Editing a minibinder against a phage portal protein

The target was a phage portal protein, or possibly one domain of it: MSDKLEKYLSKGKSGRNDETVTVPADGENWSVRRLTTIEVRRAYELAYEDNGDPKESYNEIDVMIVKATEHDFDWNNKDLLLAFNCISKYELPPRILDNPADYAELSKAVNKFQETKDALLKEAKNSSSKTEKQAG

The starting binder was: MRDYVERAAKAVIEDGLDPEFTADLVLDKYPGQGQEVLAILEEIDAELPEPQPRLRALIEAVRRGIRRRS

Predicted starting complex, target first:
Amino acid sequence: MSDKLEKYLSKGKSGRNDETVTVPADGENWSVRRLTTIEVRRAYELAYEDNGDPKESYNEIDVMIVKATEHDFDWNNKDLLLAFNCISKYELPPRILDNPADYAELSKAVNKFQETKDALLKEAKNSSSKTEKQAG
Amino acid sequence: MRDYVERAAKAVIEDGLDPEFTADLVLDKYPGQGQEVLAILEEIDAELPEPQPRLRALIEAVRRGIRRRS
């Protein structure tokens, strides 16, 4: 009867969410963490104008990429923002990852963390086909 | 210039960008042109239907930034 309640009481008291994965993109290894439901909701809020129209400067995926990787990368570096003619850190992901395939690697990783644990386990199985051995 | 400054003002008002950080960024983008930046921001402020405390904070941060660079 109280198993569900007990689970979420324990979760609230611990407050921990530390899982990350490493994602190669553009020749770099990116550390990507799971976003909470509240963080995803906020990313959508930031991506739209008050009148409901989508912003032109960045979308919710750009925001989520920044939030999921800012423990590993300084998106607020002033020299970087100036170099790419950006105002907001949220404008940077598609500009620094200007190759669509590289951007897609990060966006997929961020979106996969939105999926259930079951979907993530299925992807891990699919990616475990033939492994490369070191020569020698 | 005007497009960049308008984007900066919008980001401070709507996206919660820090006014001091944003002022520093814009003034570094346009060195020696702080008075032009300020004039654009004051025009934006005057055209808004309601006072925006965050834009006023950006304007003050730009004024401080101009003084520091002079």

Nothing here was measured at the bench; every structure and outcome came from a computational prediction.

Round 1 made three edits to the binder: p.Tyr4Phe, p.Glu14Arg and p.Leu17Glu. In helix 1, Tyr4 had rested against the target's Asn85 and Ile87 and hydrogen-bonded to its Cys86 backbone, while Glu14 had sat near the like-charged target Glu49. Leu17, in the following loop, had touched target Ile87 and Ser88. The combination was predicted to improve binding and became the working design. Phe4 lay against target Asn85, Cys86 and Ile87, Arg14 formed a salt bridge with Glu49, and Glu17 hydrogen-bonded to Ser88. Relieving charge repulsion may have helped, although no single edit could be credited.

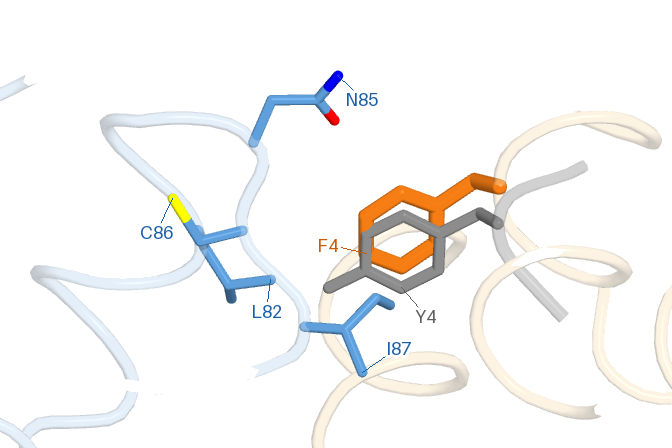
The p.Tyr4Phe edit, with the old side chain in gray, the new one in orange, and target Leu82, Asn85, Cys86 and Ile87 in blue. Each close-up shows one of several predicted models, with close polar atoms joined by dashes; the text goes by what most predictions agree on, which may be fewer bonds.

Round 2 paired p.Phe21Asp with p.Asp24Thr in helix 2, where Phe21 had leaned on the target's Lys78 and Leu81 and Asp24 had grazed Lys78. By the model, this variant was less likely to bind, and it was dropped. Asp21 made no lasting contact and Thr24 stayed marginal. Contacts also shifted along helix 1, where binder Asp15 traded its salt bridge to target Lys55 for hydrogen bonds. A short, charged side chain was probably a poor substitute for a ring covering nonpolar surface.

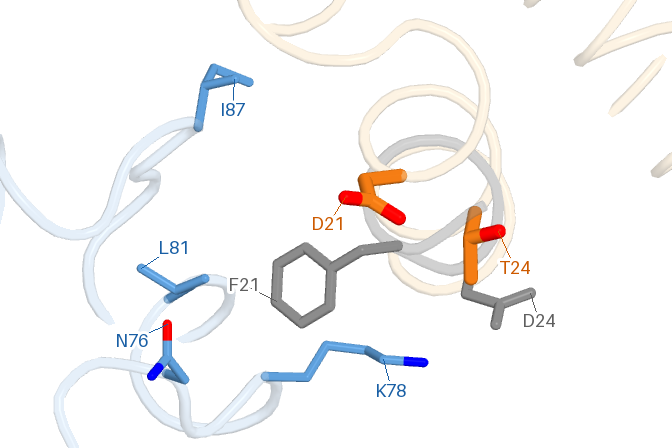
The p.Phe21Asp and p.Asp24Thr edits beside target Asn76, Lys78, Leu81 and Ile87.

In round 3, p.Phe4Ile and p.Phe21Glu replaced two binder rings, the first lying over target Asn85, Cys86 and Ile87 and the second over Lys78 and Leu81. The pair was predicted to be strongly deleterious and was not kept. Ile4 reached only target Asn85, and Glu21 found no stable partner. Both positions lost packing, so either or both could have been responsible.

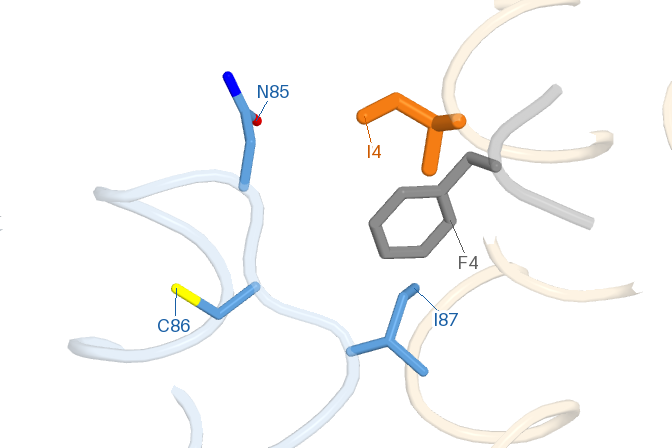
The p.Phe4Ile edit with target Asn85, Cys86 and Ile87.

Round 4 tried p.Leu25Met alone. The binder's Leu25, in helix 2, had nestled among target Lys78, Leu81, Leu82 and Ile87. The edit was predicted to diminish binding sharply, so leucine stayed. Methionine touched the same residues, leaving the result unexplained by contacts. Its longer, more flexible chain may have fitted the patch less snugly.

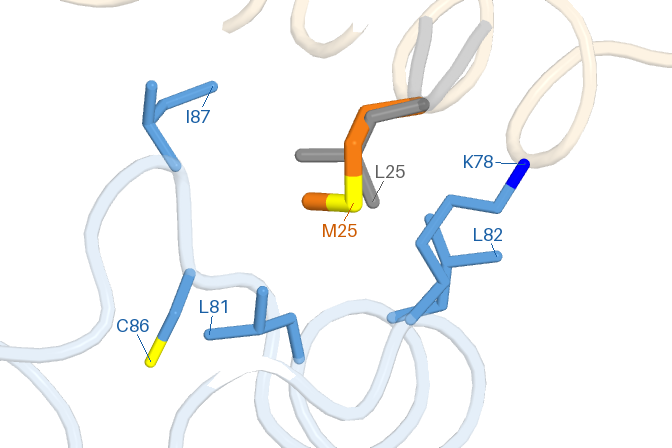
The p.Leu25Met edit among target Lys78, Leu81, Leu82 and Ile87.

Round 5 changed the same leucine, on the same largely nonpolar patch, with p.Leu25Ile. This was predicted to impair binding and was set aside. Ile25 held on to target Lys78 and Leu81 but lost Leu82 and Ile87, although binder Ala11 now reached Ile87. Isoleucine branches closer to the backbone than leucine does, and together with the methionine result, this suggested that shape mattered here as well as hydrophobicity.

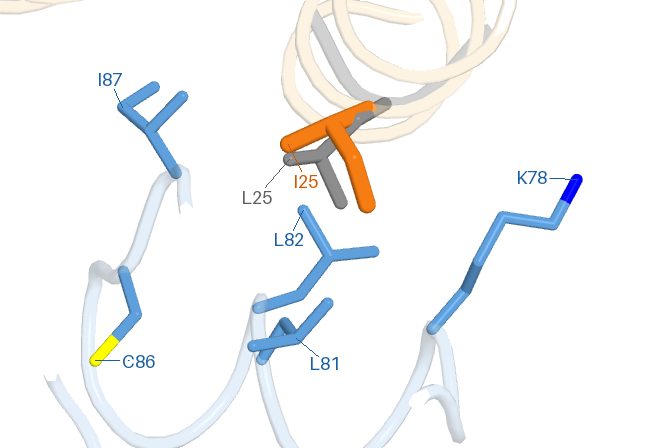
The p.Leu25Ile edit among target Lys78, Leu81, Leu82 and Ile87.

Round 6 introduced p.Asp28Asn one turn further along helix 2, where the aspartate had only brushed target Lys78 and Leu82. Predicted to be beneficial, the edit joined the working design. Asn28 remained just as peripheral, but binder Asp24 now settled against target Lys78. Removing a neighboring negative charge may have let that lysine pair more consistently with Asp24.

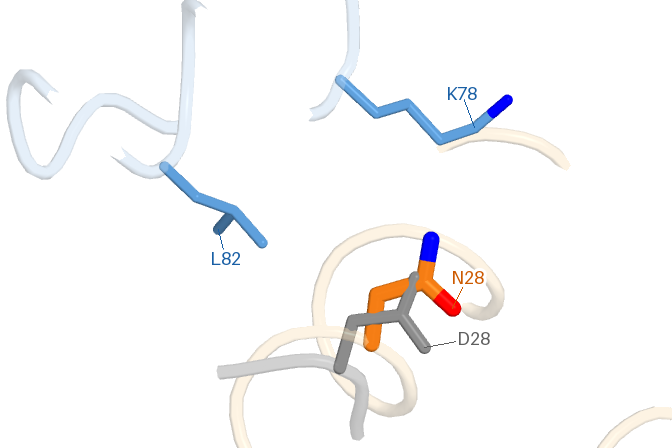
The p.Asp28Asn edit near target Lys78 and Leu82.

Round 7 combined p.Arg7Thr, p.Asp24Tyr and p.Lys29Met. The binder's Arg7, in helix 1, had hydrogen-bonded to the target's Asn85 backbone, lain along Ile87 and formed a salt bridge with Glu91. In helix 2, Asp24 had paired with target Lys78, while Lys29 had touched target Leu82 and hydrogen-bonded to Asn85. The set was predicted to be very harmful and was discarded. The model could not place this binder reliably. Losing the charges behind both salt bridges was a plausible cause.

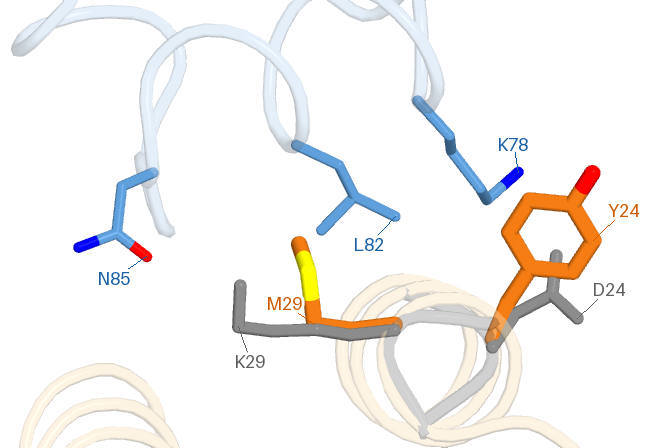
The p.Asp24Tyr and p.Lys29Met edits, overlaid on the earlier design's pose, with target Lys78, Leu82 and Asn85.

Round 8 brought p.Phe21Ala and p.Ala61Arg. Binder Phe21 had covered target Asn76, Lys78 and Leu81, whereas Ala61, in helix 4, had made no regular contact. The model rated the variant much less likely to bind, and the working design stood. Ala21 only skimmed target Lys78, and Arg61 did not engage the target. The missing ring was the likelier explanation, though an effect of the arginine could not be excluded.

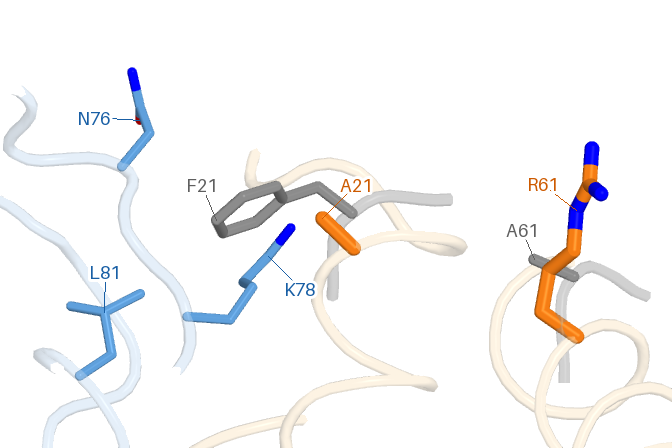
The p.Phe21Ala and p.Ala61Arg edits, shown with target Asn76, Lys78 and Leu81.

In round 9, p.Leu58Met and p.Val62Ala altered two residues in the binder's helix 4, neither of which had made sustained contact with the target. Together they were predicted to boost binding, and both were carried forward. The new side chains also stayed off the interface, but binder Phe4 gained a contact with target Leu82. A small adjustment in how the helices sat together might have been responsible, though the contacts offered no direct explanation.

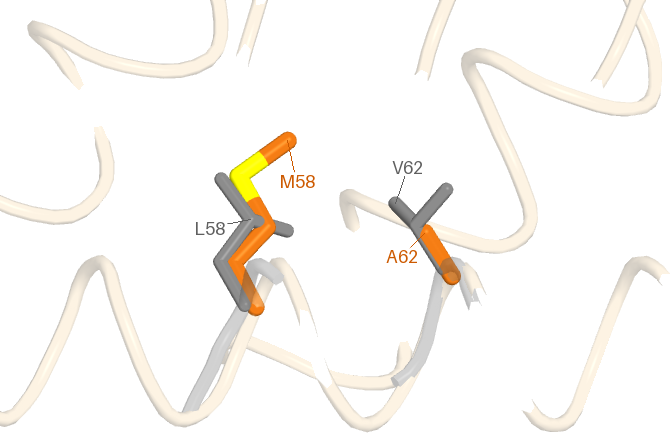
The p.Leu58Met and p.Val62Ala edits, with no target residue near enough to show.

Round 10 applied p.Phe4Ile, p.Arg7Lys and p.Leu25Tyr. All three original residues had converged on target Ile87, with Phe4 and Leu25 also sharing target Leu82 and Arg7 bridging to Glu91. The trio was predicted to impair binding severely and was rejected. No dependable bound arrangement emerged. Tyrosine may have been too bulky for the leucine's site, but the other edits also altered central contacts.

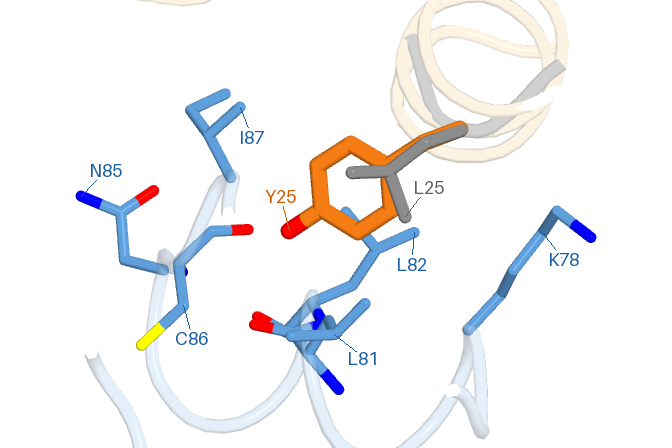
The p.Leu25Tyr edit, superimposed on the earlier design's pose, with target Lys78, Leu81, Leu82 and Ile87.

Round 11 tested p.Arg14Glu with p.Phe21Ile. By then, binder Arg14 had only a glancing contact with target Glu49, while Phe21 still lay across target Asn76, Lys78 and Leu81. The variant was far less likely to bind, by the model, and went no further. Its placement was too uncertain to read contacts from. Renewed repulsion near Glu49 and loss of the flat ring could each have contributed.

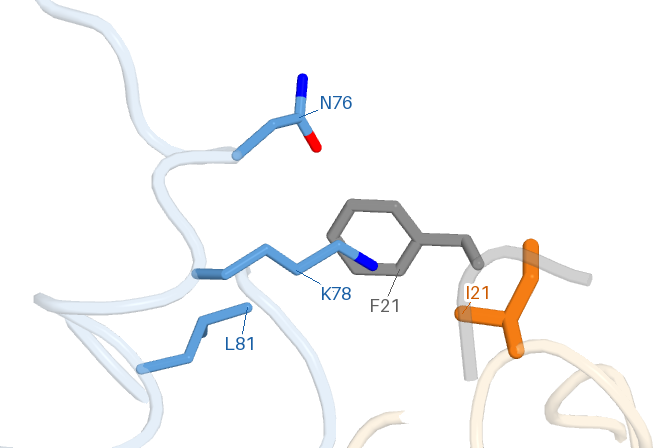
The p.Phe21Ile edit beside target Asn76, Lys78 and Leu81.

Round 12 made the single edit p.Arg14Tyr, replacing the arginine at the fringe of target Glu49. It was predicted to be neutral, and the working design kept arginine. Tyr14 formed no persistent contact, which suggested that a positive charge here was dispensable.

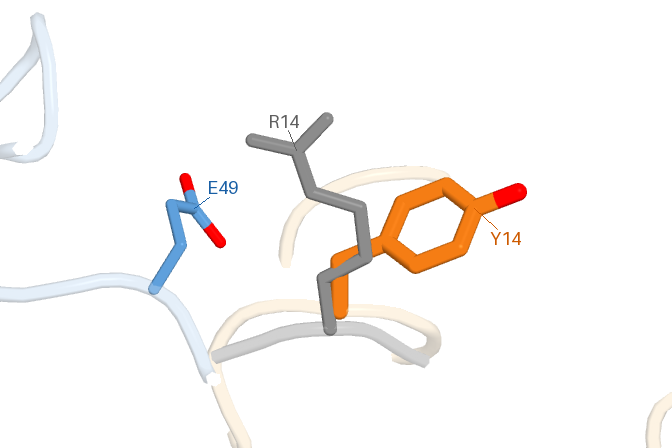
The p.Arg14Tyr edit near target Glu49.

Round 13 coupled p.Arg14His, at that same fringe position, with p.Asp24Glu, where the aspartate had formed a salt bridge to target Lys78. The edits were predicted to be harmless but offered no gain, so neither was adopted. His14 had no regular partner, and Glu24 still touched Lys78 without the salt bridge. Both binder positions appeared to have some latitude.

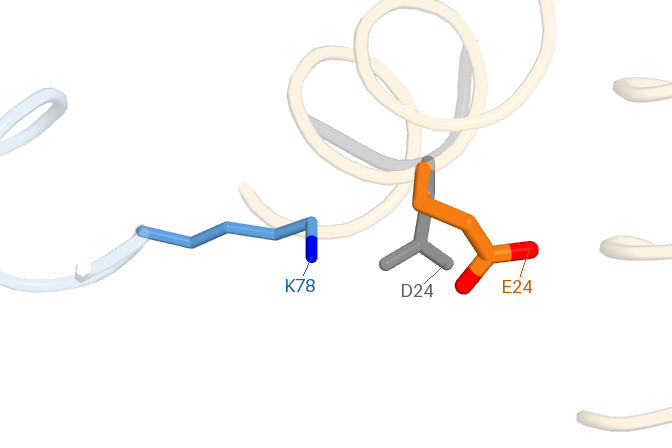
The p.Asp24Glu edit next to target Lys78.

Round 14 grouped p.Arg7Gln, p.Asp15Gln and p.Asp24Glu. The original residues had formed salt bridges with target Glu91, Lys55 and Lys78, respectively. This group was predicted to diminish binding greatly and was left behind. Gln7 kept only a faint contact with target Ile87, Gln15 touched Lys55 and hydrogen-bonded to Glu49, and Glu24 rested on Lys78. Binder Phe4 also lost target Leu82. Since p.Asp24Glu had been tolerated in round 13, suspicion fell mainly on the two glutamines, which lacked the charges for ion pairing.

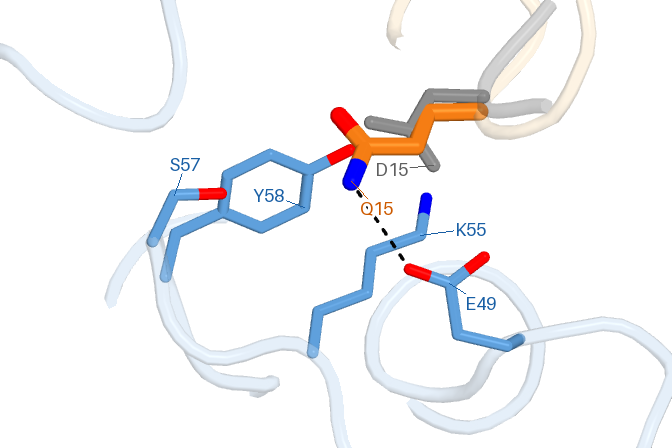
The p.Asp15Gln edit with target Glu49, Lys55, Ser57 and Tyr58.

In round 15, p.Arg7Tyr alone replaced the arginine that had linked target Asn85, Ile87 and Glu91. The edit was predicted to be highly deleterious, and arginine remained. The model did not settle on a trustworthy complex. Arginine offers a long nonpolar stem and a positive tip that donates hydrogen bonds, a combination that a rigid, neutral tyrosine probably could not reproduce.

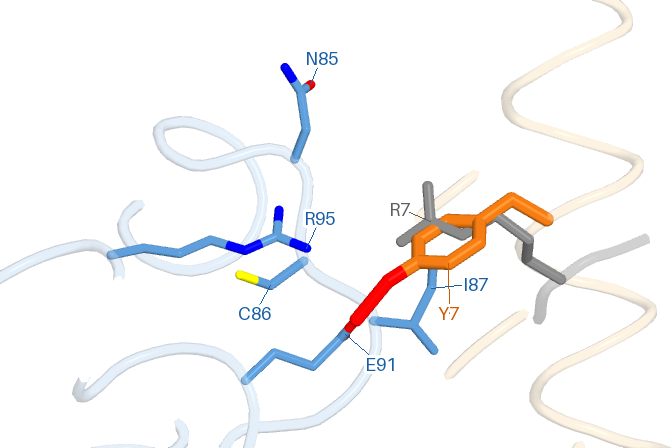
The p.Arg7Tyr edit beside target Asn85, Ile87, Glu91 and Arg95.

Round 16 examined p.Thr22Trp in helix 2, where the threonine had lightly touched target Ile87. Binding was predicted to be badly impaired, so the edit was not retained. The binder's position on the target became uncertain. The large indole ring may have crowded the interface or disturbed the binder's own packing.

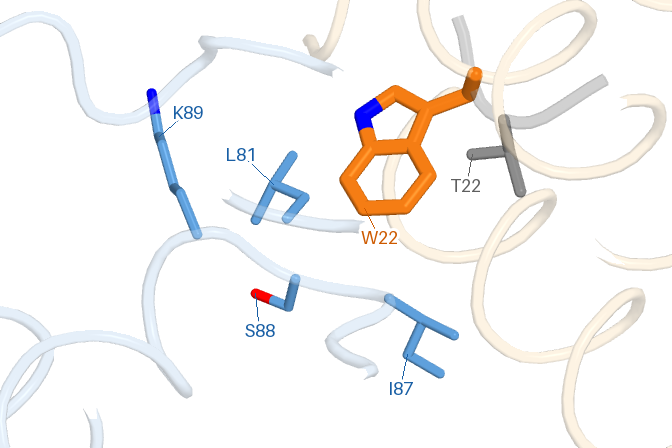
The p.Thr22Trp edit with target Leu81, Ile87, Ser88 and Lys89.

Round 17 made p.Arg7Lys, p.Asp15Glu and p.Leu25Asp. Binder Arg7 and Asp15 had paired with target Glu91 and Lys55, and Leu25 had occupied the patch around target Leu81, Leu82 and Ile87. Predicted to be very harmful, the edits were dropped. There was no reliable model of the new contacts. The first two edits preserved charge, so placing a carboxylate on nonpolar surface was the most obvious suspect, although it was not tested separately.

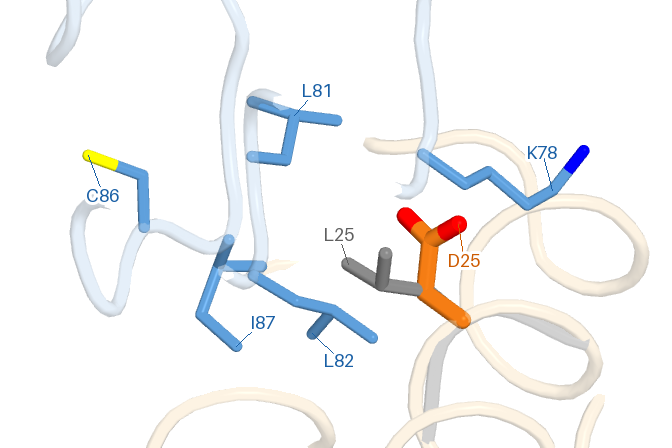
The p.Leu25Asp edit, overlaid on the earlier design's pose, among target Lys78, Leu81, Leu82 and Ile87.

The best design overall was the working design from round 9, carrying p.Tyr4Phe, p.Glu14Arg, p.Leu17Glu, p.Asp28Asn, p.Leu58Met and p.Val62Ala. By the model, it was far more likely to bind than the starting binder, and its interface was predicted with confidence.

Its sequence was: MRDFVERAAKAVIRDGEDPEFTADLVLNKYPGQGQEVLAILEEIDAELPEPQPRLRAMIEAARRGIRRRS

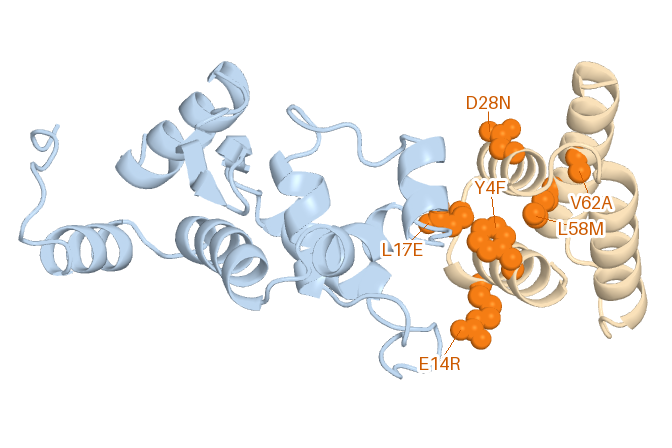
The whole final complex, with the target in pale blue, the binder in pale orange, and side chains that differ from the start as orange spheres.

For this target, the predictions favored a binder that covered the nonpolar patch of Leu81, Leu82 and Ile87 with closely fitting side chains. On the binder, that meant leucine at position 25, where even methionine and isoleucine fared worse, and phenylalanine at positions 4 and 21, although those rings were only ever replaced alongside other edits. Arginine was favored at position 7, where it engaged the target's Asn85 backbone, Ile87 and Glu91 at once.

Around that core, the favored design matched polar partners: binder Asp15 with target Lys55, Glu17 with Ser88, an acidic residue at position 24 with Lys78, and Lys29 with Asn85. None of these pairs was tested alone. Binder position 14 accepted arginine, tyrosine or histidine, position 28 did better with asparagine than aspartate, and Met58 with Ala62 helped from outside the interface. The predictions argued against removing the rings, replacing Arg7, changing the shape of Leu25 or putting a side chain as bulky as tryptophan at position 22, and more tentatively against an acidic residue facing the target's Glu49.